# Fitting a nanobody to cold shock protein ScoF

A phenylalanine lies exposed on the β-sheet of the bacterial cold shock protein ScoF, flanked by two more of its kind. Lysine-bearing loops border this aromatic patch, the site addressed by the nanobody followed here.

Target sequence: MAEGRIKKLTDKGFGFIDTGRGADMFFHMSNLEGVRFDDLREGQQVSYNPGRGPKGERAENVRPI

Starting nanobody: EVQLQASGGGLVQPGGSLRLSCAASGIILSDLVVSWYRQAPGKQREVVATILTDGTTTYQDSVEGRFTISRDMAKNTVYLQMNSLKPEDTAVYFCNADRVYGGYREYWGQGTQVTVSS

Predicted complex (target, then binder):
Amino acid sequence: MAEGRIKKLTDKGFGFIDTGRGADMFFHMSNLEGVRFDDLREGQQVSYNPGRGPKGERAENVRPI
Amino acid sequence: EVQLQASGGGLVQPGGSLRLSCAASGIILSDLVVSWYRQAPGKQREVVATILTDGTTTYQDSVEGRFTISRDMAKNTVYLQMNSLKPEDTAVYFCNADRVYGGYREYWGQGTQVTVSS
Repeated sequence: MAEGRIKKLTDKGFGFIDTGRGADMFFHMSNLEGVRFDDLREGQQVSYNPGRGPKGERAENVRPI
Repeated sequence: EVQLQASGGGLVQPGGSLRLSCAASGIILSDLVVSWYRQAPGKQREVVATILTDGTTTYQDSVEGRFTISRDMAKNTVYLQMNSLKPEDTAVYFCNADRVYGGYREYWGQGTQVTVSS
């Protein structure tokens, strides 16, 4: 389990987590837990598990902290 | 050069159907998150449907059950099948693509007009 900060949110139900280690990590609202996507804000601290999608790494089990 | 071309709009009666197409050149759509947006006169542009790289689809509540986003990888084309059309669906429809792996980048196509009127 890792921690990061929401860097970007889109109106398409996905966003990016600043992992602090270079490339931002994609996440989709289907992997969001404990909060609605509409209630997230850029800068929000989150916990997540790095996962793997068909085209690259994506965050799973994304939770506000 | 990346180009997205939306087509398939037209005039249809309420309850009718249309299929919109978004064809791409210069980029492979199955590697991207592809969305359909619409903009009615005097309104903000809004997302109506999205297909992720893994094939997951999402829809705006007002179109769920009526619209279907799909893709044909052989033709490098994404479709929006619009059924049970209502006057409030009248808008210019745009296709949009997002590269979400290896650096975020967004691409837009030209719009196609959909008019639902008796």

Every structure and outcome below reflects how a prediction model saw the interface, and none was measured in a lab. Each mutant was built from and compared with the template, meaning the best design up to that point. Mutations are always in the nanobody, which is numbered sequentially rather than by an antibody scheme.

## 1. T58Y, V100L, Y104H

In the starting nanobody, T58 in CDR2 rested on target M29. In CDR3, V100 covered the target's F14, F16 and F26, while Y104 met its K8, F14 and F16.

The mutant was predicted to bind more weakly and could not be placed reliably. A smaller, more polar histidine may have covered the phenylalanines less well, though either other mutation could have contributed.

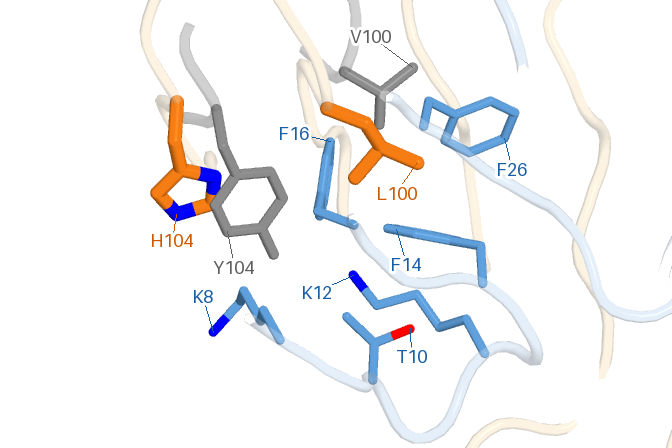
Y104H and V100L overlaid on the template's pose near target F14, F16 and F26, with old side chains gray, new ones orange and target residues blue. Here and below, any dashes link polar atoms that lie close in one sampled model; the text goes by what most predictions agree on, which may be fewer bonds.

## 2. D31L, T50V, Y101L

D31 in CDR1 formed a salt bridge with target K55, and T50 in CDR2 grazed target K12. Y101 in CDR3 lay against the target's F26, K55 and G56.

A much weaker binder was expected, with no dependable pose. Giving up both a charge pair and an aromatic ring plausibly loosened the hold on the target's K55 loop.

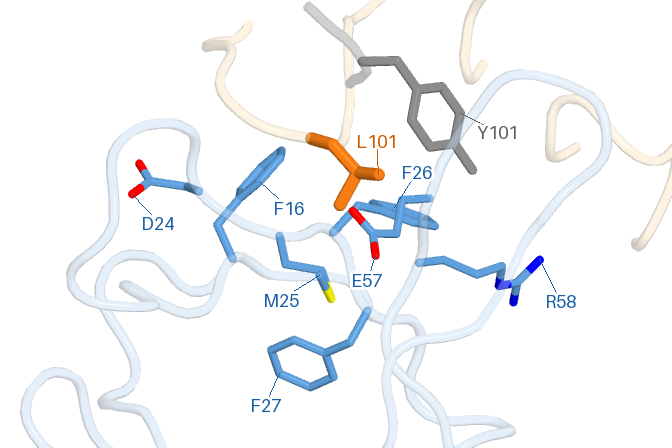
Y101L overlaid on the template's pose, beside target F16, F26, E57 and R58.

## 3. D31Q, T50H, T53E

These mutations replaced D31, the salt-bridge partner of target K55, and two CDR2 threonines. T50 brushed target K12, and T53 leaned on target K55.

Predicted binding weakened, and the pose was uncertain. The new glutamate may not have made up for the lost aspartate, or histidine may have crowded target K12.

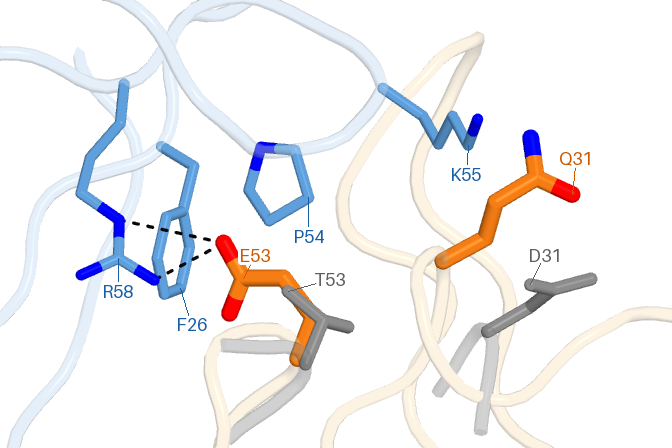
T53E and D31Q with target F26, P54, K55 and R58.

## 4. L32D

L32 in CDR1 had no lasting contact with ScoF. Aspartate here put a second acid directly beside the nanobody's D31.

This single mutation was expected to give a weaker binder. No trustworthy pose emerged to explain why, though adjacent negative charges might have unsettled the loop.

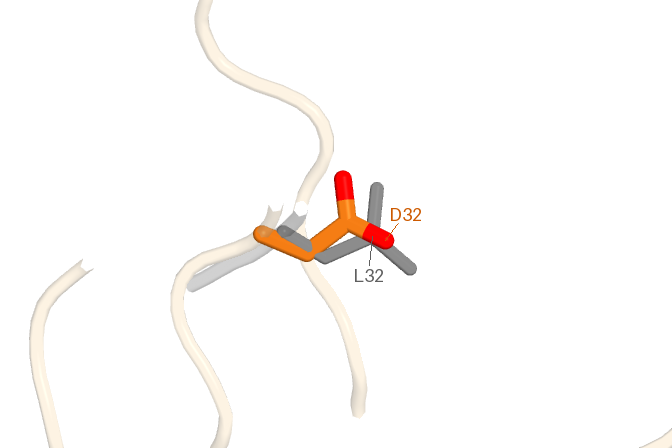
L32D, with no target residue close enough to be drawn.

## 5. T56L, T58I, Y104G

In CDR2, T56 had no steady partner and T58 touched target M29. Y104 spread its ring across the target's K8, F14 and F16.

The mutant was predicted to bind far more weakly and lacked a clear placement. Glycine was the likeliest culprit, since it removes the whole ring and makes a loop more flexible, but it was not tested alone.

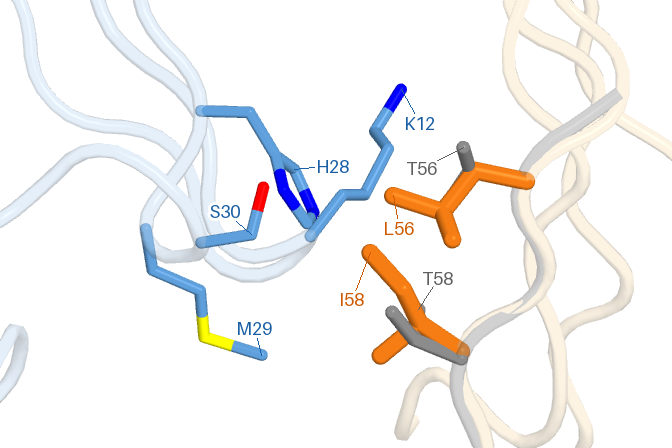
T58I and T56L overlaid on the template's pose, near target H28, M29 and S30.

## 6. S35E, T50E, D54V

S35 in CDR1 and T50 both skimmed target K12. D54 in CDR2 sat against target P54 and formed a salt bridge with target R58.

Much weaker binding was predicted, without a reliable pose. Acids near a lysine can look attractive, but the nanobody's D98 and E106 already paired with target K12. Two more may have overloaded that space with bulk and negative charge.

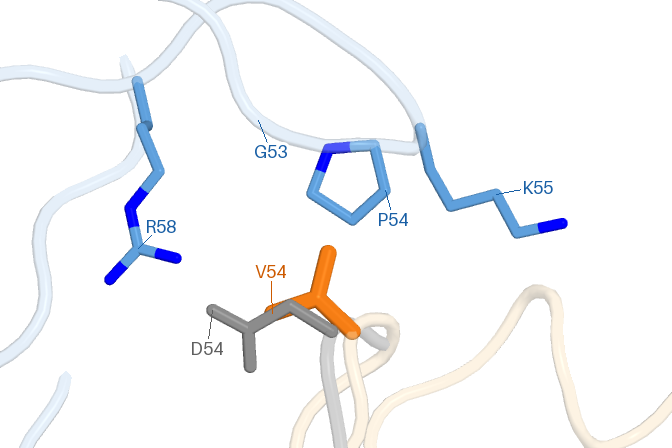
D54V overlaid on the template's pose, beside target P54, K55 and R58.

## 7. D54Y, T56I, Y101W

The nanobody's D54 touched target P54 and R58, while T56 had no regular contact. Y101 lay on the target's F26, K55 and G56.

This mutant was expected to be a stronger binder and became the template. W101 kept the tyrosine's contacts, reached target P54 and hydrogen-bonded to the backbone of target E57. Y54 gave up the salt bridge but met target F26 and P54, and I56 grazed target H28 and S30. Elsewhere, framework V47 gained contact with target D11, while T53 lost target K55.

Tryptophan's broad ring and NH donor probably suited the junction of sheet and loop, although the three mutations share the credit.

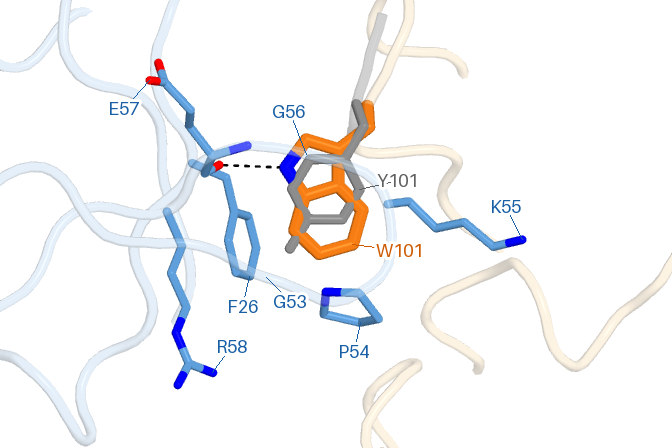
Y101W among target F26, P54, K55, G56 and E57.

## 8. L32D, T58D, V100I

L32 still had no steady contact, T58 rested on target M29, and V100 covered the target's phenylalanine patch.

The prediction was for far weaker binding, and no pose was convincing. L32D had already been unfavorable beside D31, and another acid against the target's nonpolar M29 may have added to the cost. The isoleucine's effect could not be separated.

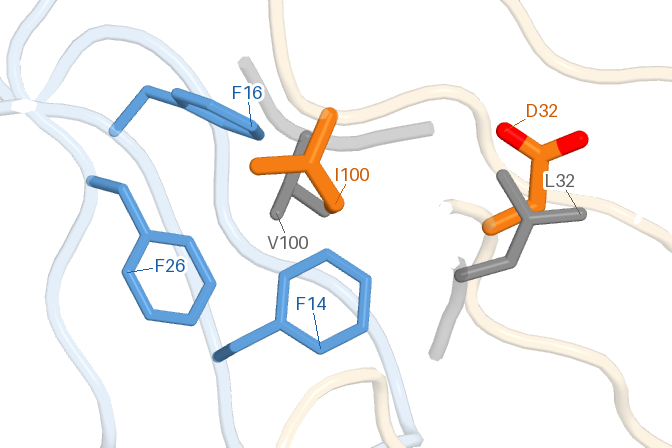
V100I and L32D, shown with target F14, F16 and F26.

## 9. T50Y, Y54W, D98Q

T50 lightly touched target K12, and Y54 met target F26 and P54. D98 in CDR3 pressed against target K12 and F14, forming a salt bridge with the lysine.

This combination was expected to be a much weaker binder, with its placement unresolved. Neutral glutamine cannot keep the salt bridge, and the larger CDR2 side chains may have been hard to accommodate.

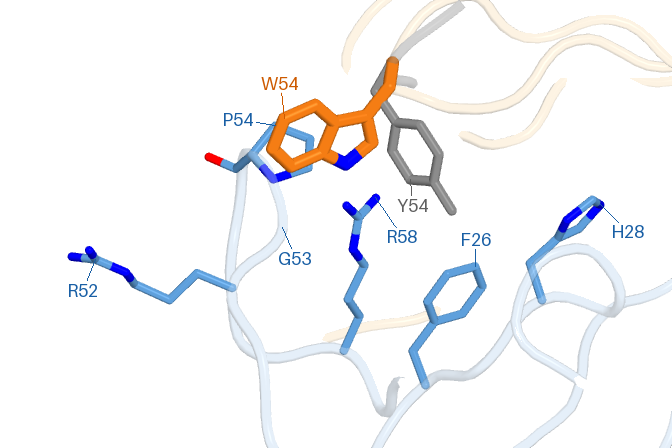
Y54W overlaid on the template's pose, near target F26, H28, P54 and R58.

## 10. D31I, L32D

D31 lay against target K55 in a salt bridge, whereas L32 had no stable partner. Together, the mutations moved CDR1's acid along by one position.

The mutant was predicted to bind more tightly and was carried forward. D32 took over both the packing and the salt bridge with target K55, which I31 only brushed. The backbone of L29 gained a hydrogen bond to the same lysine, although Y54 lost target F26 and V100 lost target F14.

Since L32D alone had been unfavorable on the starting design, the loop seemed to prefer a relocated acid to an extra one.

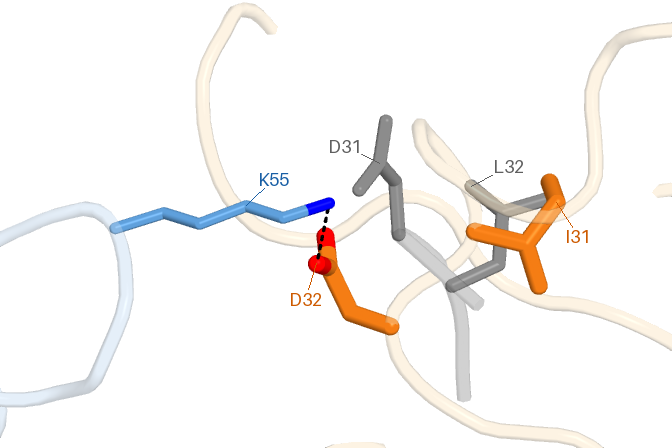
D31I and L32D beside target K55.

## 11. S30A

S30 in CDR1 made only glancing contact with target K55, and alanine removed its hydroxyl.

Predicted binding was essentially unchanged, so the template stayed. A30 touched the lysine just as lightly, suggesting that the hydroxyl contributed little.

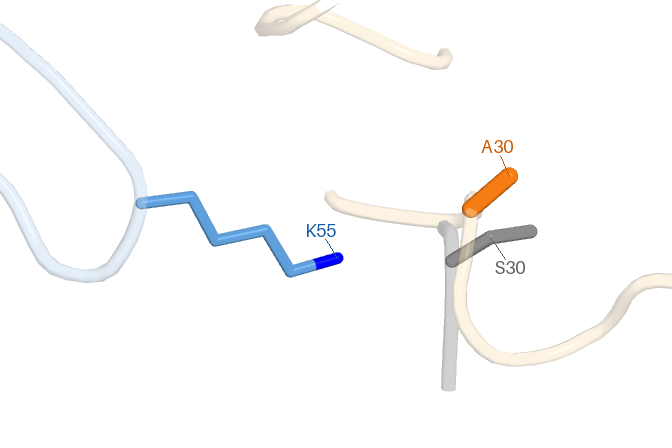
S30A beside target K55.

## 12. S30I

The same serine, at the fringe of target K55, was replaced with a bulkier, branched isoleucine.

The mutant was expected to bind about as well as the template, which kept its serine. I30 still only skimmed the lysine, so the added bulk probably found nothing to bury against.

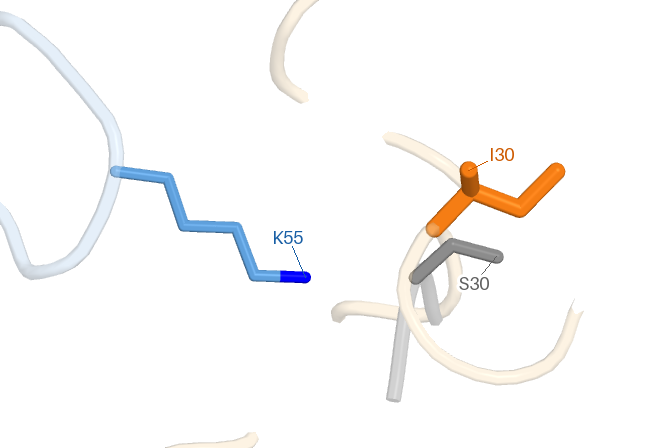
S30I beside target K55.

## 13. S35T, L52I, V100A

In this template, S35 sat against target K12, L52 in CDR2 against target H28, and V100 against target F16 and F26.

These changes were predicted to weaken binding greatly. All three new residues kept their partners, while Y54 gained target R58 and W101 lost target P54. The contacts hardly explain so large a drop, though alanine may have covered the aromatic patch too thinly.

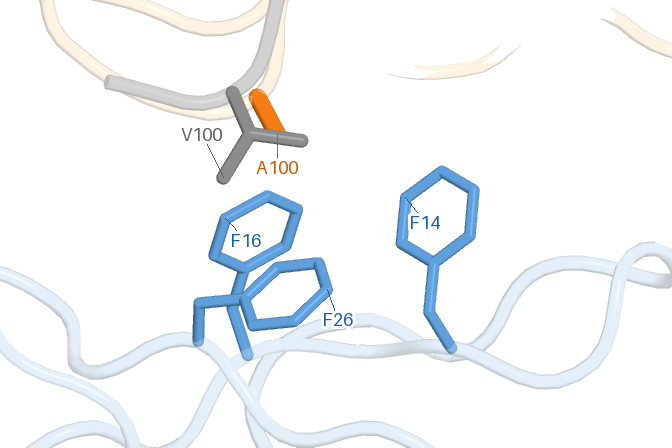
V100A with target F14, F16 and F26.

## 14. S30P, L52M, Y104F

S30 grazed target K55, L52 leaned on target H28, and Y104 covered the target's K8, F14 and F16.

A far weaker binder was expected. The replacements kept those contacts, and M52 added target F26. T53 regained target K55 and V100 regained target F14, but W101 lost target P54, and the L29 backbone lost its hydrogen bond to target K55.

Proline may have bent CDR1 out of position, though the methionine or the missing tyrosine hydroxyl could also have mattered. New contacts alone did not ensure a better prediction.

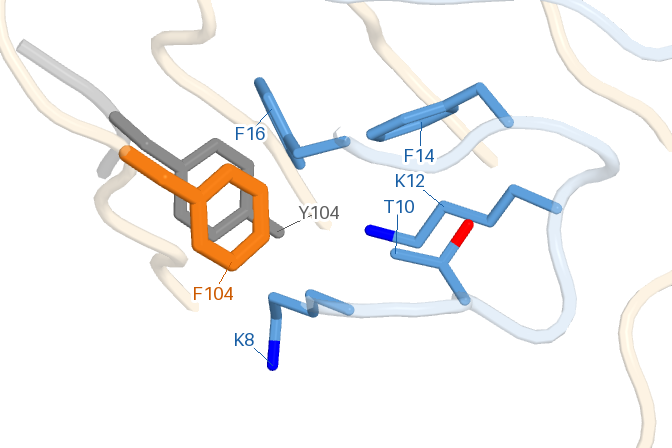
Y104F with target K8, F14 and F16.

## 15. L29S

L29 in CDR1 hydrogen-bonded to target K55 through its backbone. Serine made the side chain small and polar.

Tighter binding was predicted, and this mutant became the template. S29 kept the same bond, so the contacts do not explain the gain. Serine perhaps let the loop adopt its bound shape more easily.

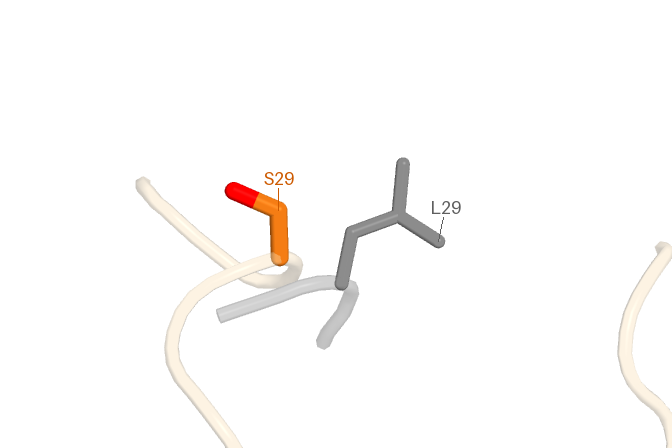
L29S, with no target residue near enough to be drawn.

## 16. I28T, Y54T, V100I

I28 in CDR1 had no persistent contact, Y54 rested on target P54, and V100 touched target F16 and F26.

The mutant was expected to be a stronger binder, and all three mutations were kept. T28 remained without a partner, and T54 still met target P54. I100 reached target F14 as well as F16 and F26. Its extra carbon plausibly filled out the aromatic patch, which would suggest that the accompanying acids were the trouble in mutant 8. V100I was never tested alone, however.

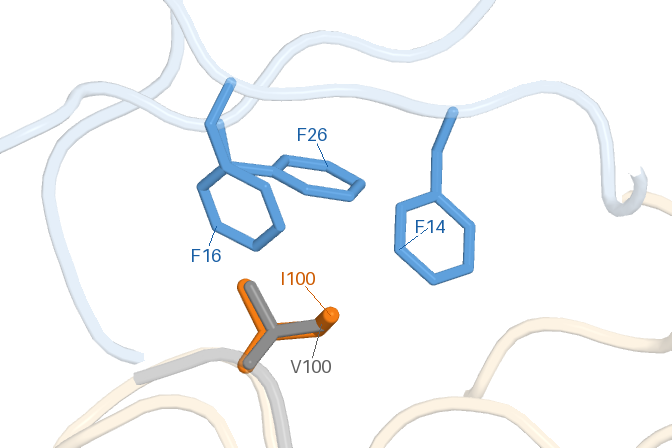
V100I with target F14, F16 and F26.

## 17. I56A, D98Y, W101A

I56 brushed target H28 and S30, while D98 paired with target K12 and touched target F14. W101 spanned the target's F26 and its P54 to E57 stretch.

Binding was predicted to be far weaker, with no credible pose. Losing the salt bridge and the tryptophan ring together probably undermined both sides of the site.

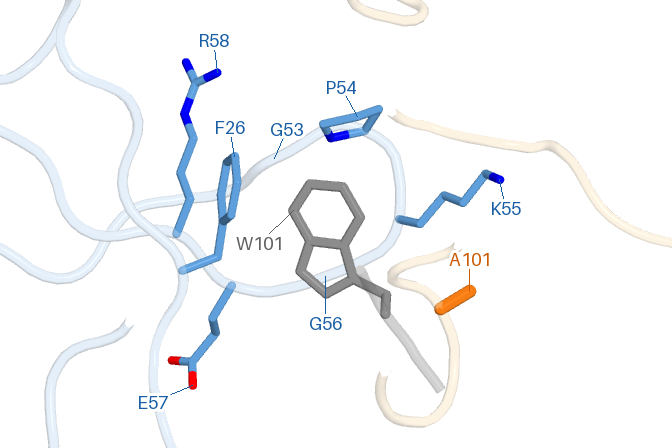
W101A overlaid on the template's pose, among target F26, P54, K55, G56 and E57.

## 18. S29F, Y104G

S29 held target K55 by a backbone hydrogen bond, and Y104 lay across target K8, F14 and F16.

The mutant was expected to bind much more weakly and could not be positioned with confidence. As in mutant 5, removing the tyrosine ring was a likely cause, though a bulky residue at 29 may also have undone the benefit of serine.

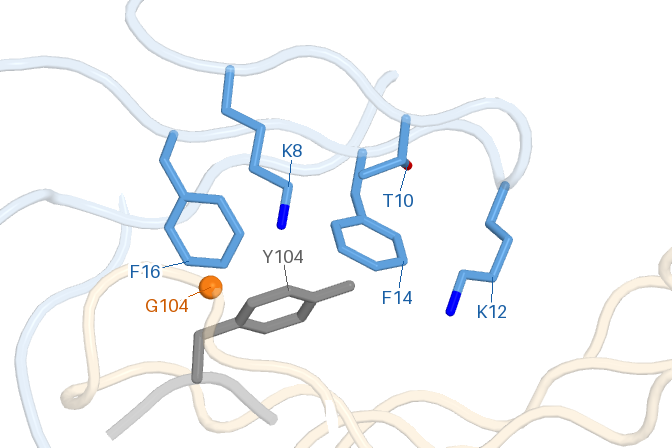
Y104G with target K8, F14 and F16.

## What ScoF wants from a binder

The best design was mutant 16, predicted to bind far more tightly than the starting nanobody, with a confidently modelled interface. It carried I28T, L29S, D31I, L32D, D54T, T56I, V100I and Y101W.

Final sequence: EVQLQASGGGLVQPGGSLRLSCAASGITSSIDVVSWYRQAPGKQREVVATILTTGITTYQDSVEGRFTISRDMAKNTVYLQMNSLKPEDTAVYFCNADRIWGGYREYWGQGTQVTVSS

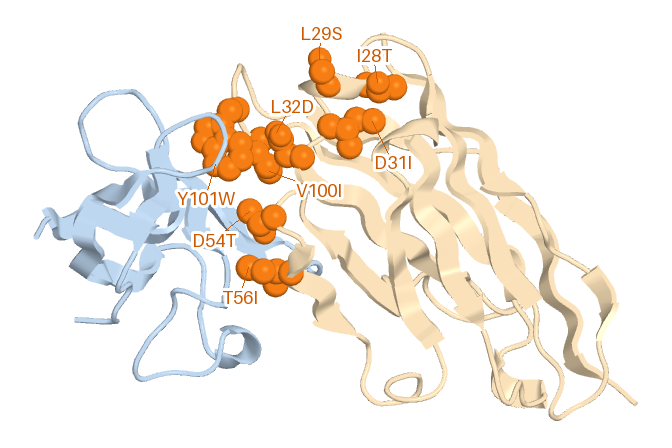
The final complex, with ScoF pale blue, the nanobody pale orange and side chains that differ from the start as orange spheres.

The predictions favor generous nonpolar cover for the target's F14, F16 and F26. In the nanobody, that meant isoleucine at 100, tryptophan at 101 and tyrosine at 104, supported by V33, with L52 on target H28 nearby.

They also favor well-placed polar partners for the bordering loops. Target K12 was held by the acids D98 and E106 and a hydrogen bond from N96, while framework Y37 and V47 met target D11. Target K55 was best served by a single CDR1 aspartate at 32 and the backbone of a serine at 29. Nanobody position 30 tolerated alanine or isoleucine, and position 54 needed neither a charge nor a ring.

The predictions argue against acids at both 31 and 32. With less certainty, because the mutations came in groups, they also discourage shrinking 100, 101 or 104, neutralizing D98, putting proline at 30 and crowding target K12 with larger side chains.